Fitting an antibody Fv to the tail terminator

The binder covers a patch of the tail terminator where one face of a helix lies beside strands, a short loop and the end of the chain. Every structure here is computed, and each edit's effect is inferred from how a structure prediction model rates the interface, with nothing measured.

Target: MNYFGESPAAQPVLVAVLKAGFAQRGDAAHVGTKFKEGRCVRISRTSGDDTFATDTAGFLFECYDPSEAEAERLAIRVDRILKEARGQLFAGGYITGWSKTSGPVNFPDPATNLPRFQLTGDVTLLIR

Starting design: VH: QITLKESGPTLVKPTQTLTLTCTFSGFSLSDVGVAISWIRQPPGKALEWLASIDFKDNNQYNPSLKSRLTVTKDTSKNQVVLTMTNMDPVDTATYYCARMYATADDYWGQGTLVTVSS VL: DIQMTQSPSSLSTSVGDRVTITCRASQDIWKYVAWYQQKPGKAPKLLIYDASKLQSGVASRFSGSGSGTDFTFTISSLQPEDVATYFCQQGFIPPYTFGQGTKLEIK

A model of the two together, with the target as the first chain:
């Protein structure tokens, strides 16, 4: 199996990392690229092409919970999981770095009527 | 040419500890993205993933068996060792080691049948 | 844990027939499913990875498709040497669980 012509997609790697980290902690948060009502983390790419063209990609994490305090705790937990994921392989991708660039920031979402905390950062993947 | 081979005891008594060695050639566990998986199959039943160890010494274990499993490696000898404690007759199975590359186990050893009985 | 539900449990069909086996994941695993062939007394052999990619050295009559939770494995024209048990496995998050298998026989 040779992936050298195609870099691993960063989104499924991040979803796998967060799902595994939440499972380890008994956290029922949903993780995906689409909003889901309730406790969830929505992941969005903030920099670069839609395709992974480099080792490094920027992402936004929108952390929702019906409780504002829990939305903030969720955002803090996301950052911790990503820090701890350095040097681990998930979904065919190897994370070598996580660098938070902003947040957690309290940023209520009027469209969903749920509390939301946001953070952004750069994920570095080892190309294979 | 990539090969893997399992070695160790074929008969173990209940409560004893099983130690299996996977010896492989044709690749290095220092190769980026490579891991060794341990998988077992009770006679006539489904495959069960047990554990893995990757090129960066990350160990992963099946949560249902985590307290009983240990995986270590010796990259210079091209060997990975599985230790499984407190064996029980229900653990009777063929044990495989396999190379995991990315998201799949692309090369497998022939397997070794381990029987657990009094 | 992600459960992989494989269907059917067994299948008996004729040489030359199209064979279809399905696998359903209990949660979204994107494309990270592999398909294996296991003959009696032998280790499994990887046929398909990442849902649809053919492993090197595997005959082109084998194929896979699907994404998310629903995955399909196909043999376009069954050959006598394809008698085996077939397994799916998710490779998304550990534990990397397998389907229970499909035993394929020729009438």

Binder residues are marked VH (heavy chain) or VL (light chain), and numbering runs sequentially along each chain. Each trial edits the working design, meaning the best so far, and is compared with it.

Trial 1. VL K53, in CDR-L2, forms a salt bridge with target E6. What is the verdict on VL K53R?

Prediction: Neutral, so lysine stays. Arginine keeps the charge but makes no lasting contact with the target, which suggests that this salt bridge contributes little.

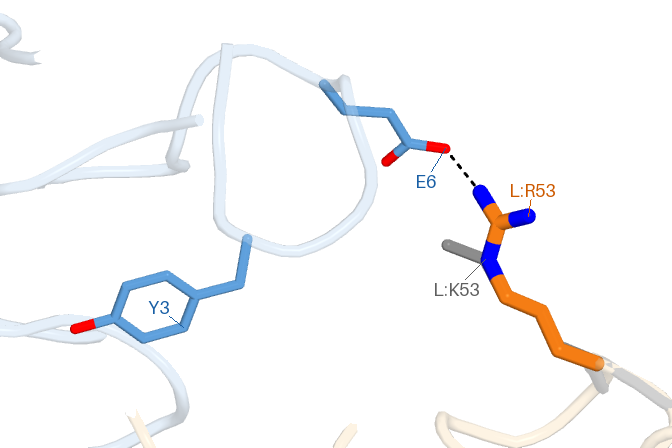
VL K53R near target Y3 and E6, with the old side chain gray, the new one orange and target residues blue. Here and below, any dashes link polar atoms that lie close in one sampled model; the description keeps to bonds found in a majority of the models.

Trial 2. VH V32, in CDR-H1, rests against target R128. Does VH V32I make the binder stickier?

Prediction: No, about equally sticky, and valine remains. The slightly larger isoleucine meets target L126 instead, apparently an even trade.

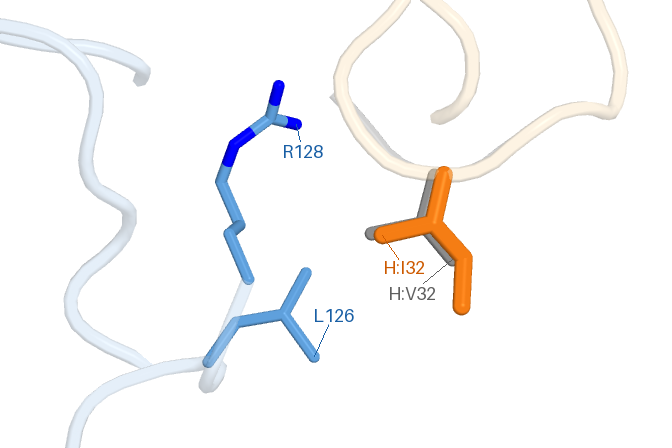
VH V32I with target L126 and R128.

Trial 3. VH Q60, in CDR-H2, only grazes target F90. Does VH Q60R improve binding, or is it a liability?

Prediction: It improves binding and joins the working design. Arginine hydrogen-bonds to the backbone of target L89 and lies against target F90. Its greater reach probably allows both contacts.

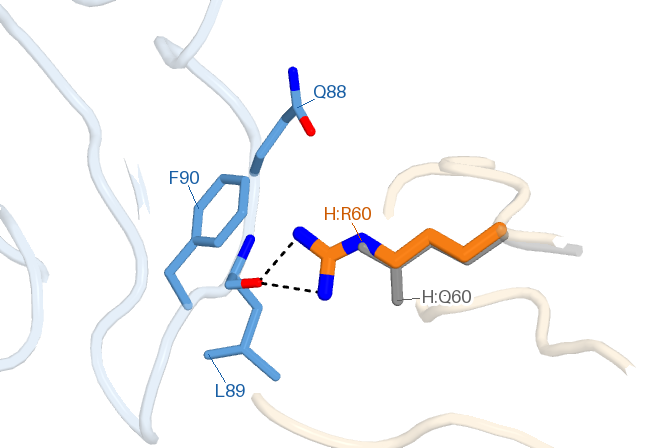
VH Q60R with target Q88, L89 and F90.

Trial 4. VL I93, in CDR-L3, sits against A16 and K19 of the target helix. Does VL I93L compromise binding relative to the working design?

Prediction: No, it roughly matches it, so isoleucine stays. Leucine touches the same two residues, and its different branching seems unimportant.

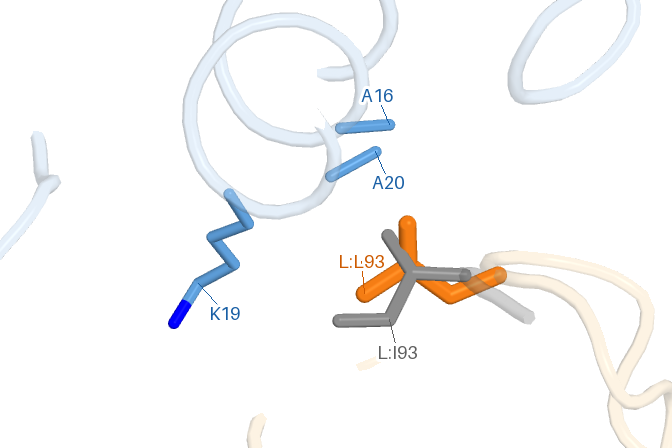
VL I93L with target A16, K19 and A20.

Trial 5. VH M100, in CDR-H3, has no consistent contact with the target. What is the call on VH M100W: keep, cut, or indifferent?

Prediction: Keep; binding improves. Tryptophan only brushes target L89, and VH T103 loses its contact with target A91, so the contacts do not explain the gain.

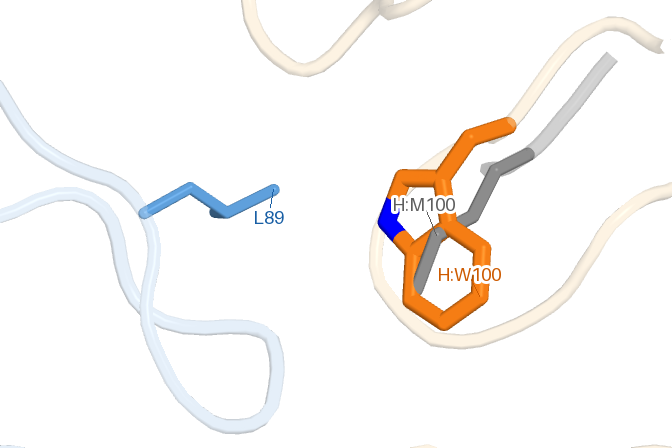
VH M100W with target L89.

Trial 6. With VH W100 in place, VL I93 still touches target A16 and K19. Consider VL I93L in this setting. Does it raise, lower, or preserve binding?

Prediction: It preserves binding, and the working design is unchanged. Leucine keeps both contacts and also reaches target A20, to no evident benefit.

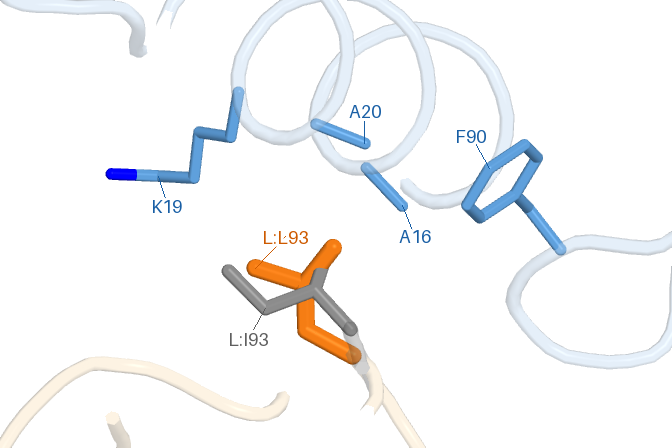
VL I93L with target A16, K19, A20 and F90.

Trial 7. VL Y32, in CDR-L1, lies against target P12 and A91 and hydrogen-bonds to the latter's backbone. What is the verdict on VL Y32T?

Prediction: Detrimental, so tyrosine is retained. Threonine still touches target A91, as VH T103 now does again, but the hydrogen bond and the contact with target P12 are gone. Threonine is probably too short to span helix and loop.

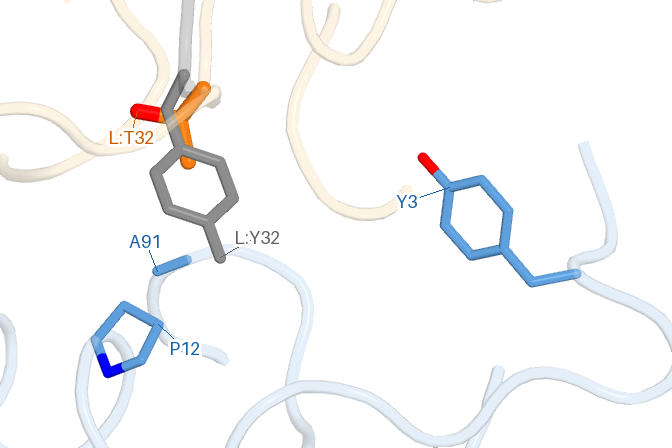
VL Y32T with target Y3, P12 and A91.

Trial 8. VL D50, in CDR-L2, touches target Y3 and hydrogen-bonds to it. Does VL D50L make the binder stickier?

Prediction: No, less sticky, and the edit is dropped. Leucine stays against target Y3, but its side chain cannot form hydrogen bonds, a likely cause of the decline. VH R60 also loses contact with target F90, which may contribute.

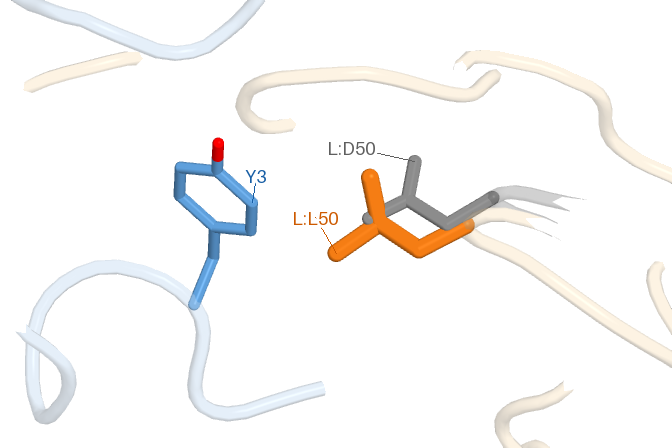
VL D50L with target Y3.

Trial 9. VH G33, in CDR-H1, makes only glancing contact with target F4 and L89. Does VH G33L improve binding, or is it a liability?

Prediction: It improves binding and is carried forward. Leucine presses against target R128, which also gains a hydrogen bond with VH T103 and contact with the framework residue VL Y49. Meanwhile VH V32 replaces VH F55 and VH K56 against target Y94. The benefit plausibly comes from both chains gathering around the target's terminal arginine.

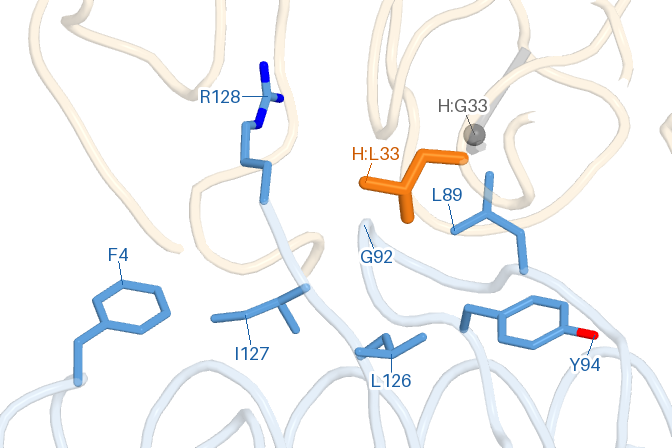
VH G33L with target F4, L89, Y94, R128 and nearby residues.

Trial 10. VH V32 now rests on target Y94. Does VH V32L compromise binding relative to the working design?

Prediction: Yes, it compromises binding, so valine stays. Leucine meets target L126 instead, as isoleucine did without penalty in trial 2. The shift may cost more now because it gives up target Y94, though the two side chains also differ in shape.

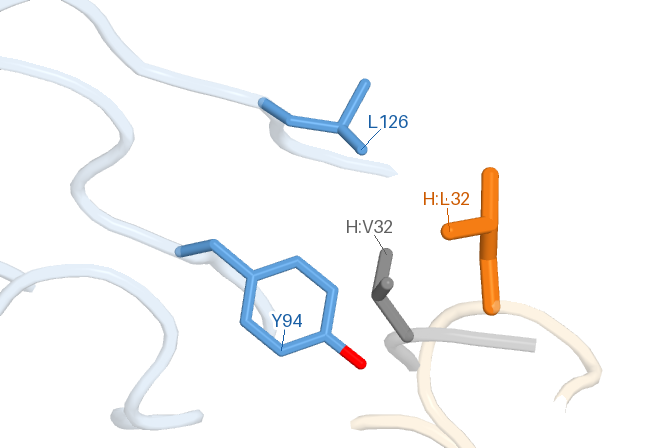
VH V32L with target Y94 and L126.

Trial 11. VL K31, in CDR-L1, makes no sustained contact with the target. What is the call on VL K31M: keep, cut, or indifferent?

Prediction: Indifferent; binding is flat, and lysine remains. Methionine does not engage the target either, which is probably why removing the charge matters little.

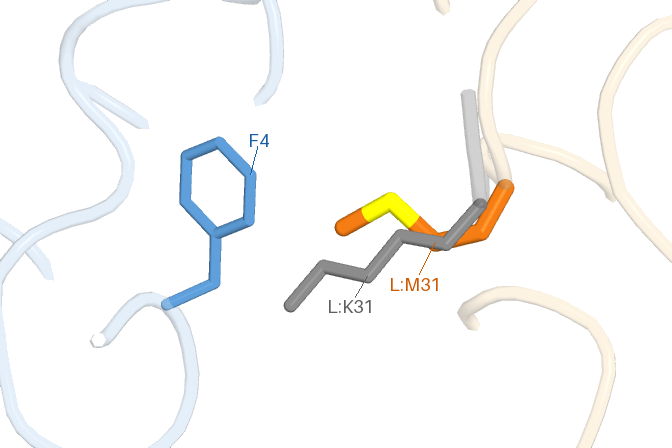
VL K31M with target F4.

Trial 12. VH R60 now hydrogen-bonds to target Q88 and the backbone of target L89, while lying against target F90. Consider VH R60Y. Does it raise, lower, or preserve binding?

Prediction: It lowers binding, so arginine is kept. Tyrosine maintains the contacts with target L89 and F90, but both it and VH N58 lose hold of target Q88, the likeliest cost. VL P94 gains contact with target F90, and VH F55 and VH K56 take over from VH V32 at target Y94, evidently without making up the difference.

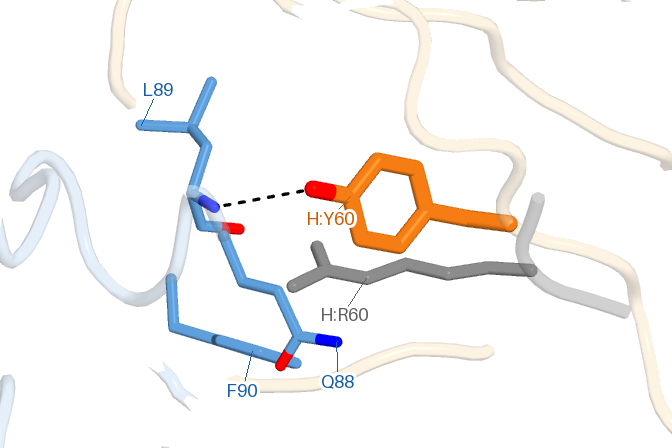
VH R60Y with target Q88, L89 and F90.

Trial 13. VH A102, in CDR-H3, lightly brushes target L89, G92 and R128. What is the verdict on VH A102V?

Prediction: Neutral, so alanine stays. Valine settles against target G92 and VH Y101 reaches target Y3, but target R128 loses its contacts with VH T103, VL Y49 and VL D50, by now its salt-bridge partner. The gains and losses may cancel.

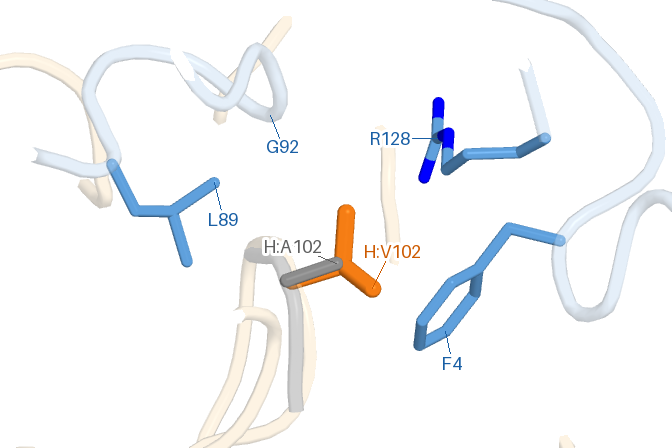
VH A102V with target F4, L89, G92 and R128.

Trial 14. VH T103, in CDR-H3, hydrogen-bonds to target R128. Does VH T103L make the binder stickier?

Prediction: No, far less sticky, and threonine is retained. Leucine touches target G92, while target R128 loses both the hydrogen bond and its salt bridge with VL D50. Those bonds also vanish in trial 13 with little net effect, so their loss may not be the whole cause. A bulky nonpolar group may also fit poorly beside these charges.

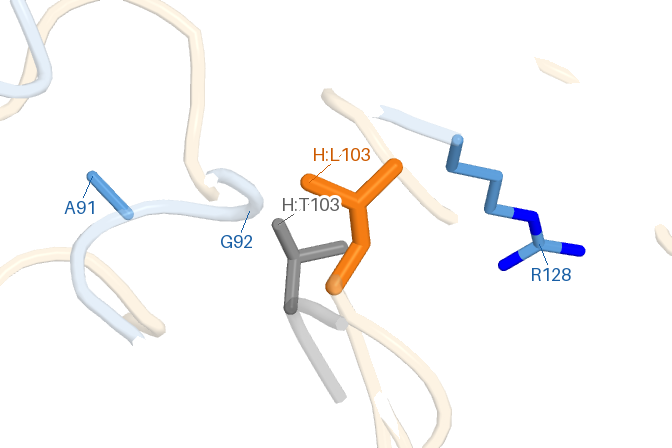
VH T103L with target A91, G92 and R128.

The best design of the series combines VH G33L, VH Q60R and VH M100W. It is predicted to bind far better than the starting design, and its interface is modelled with confidence.

Final design: VH: QITLKESGPTLVKPTQTLTLTCTFSGFSLSDVLVAISWIRQPPGKALEWLASIDFKDNNRYNPSLKSRLTVTKDTSKNQVVLTMTNMDPVDTATYYCARWYATADDYWGQGTLVTVSS VL: DIQMTQSPSSLSTSVGDRVTITCRASQDIWKYVAWYQQKPGKAPKLLIYDASKLQSGVASRFSGSGSGTDFTFTISSLQPEDVATYFCQQGFIPPYTFGQGTKLEIK

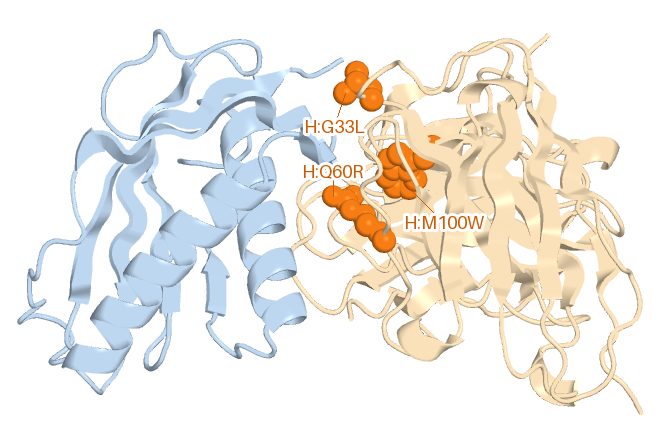
The whole final complex, with the target pale blue, the binder pale orange and the side chains that differ from the start as orange spheres.

On the target helix, the predictions favor aromatic and nonpolar cover from the light chain. VL Y32 links target P12 to the loop at target A91 and fares better than a small threonine, while VL position 93 accepts isoleucine or leucine. VL W30 and VL F92 also cover the helix, and VL Q27 hydrogen-bonds to target K19, though no trial tests these three.

Along target G87 to F90, the predictions favor a long hydrogen-bond donor at VH position 60, working beside VH N58, with arginine preferred to glutamine or tyrosine. They also prefer tryptophan to methionine at VH position 100, for reasons the contacts leave open.

Around target R128, they favor nonpolar packing mixed with polar partners: leucine at VH position 33, threonine at VH position 103 and aspartate at VL position 50, with a compact VH V32 against target Y94. They argue against leucine at VL position 50, at VH position 32 once VH L33 is present, and above all at VH position 103.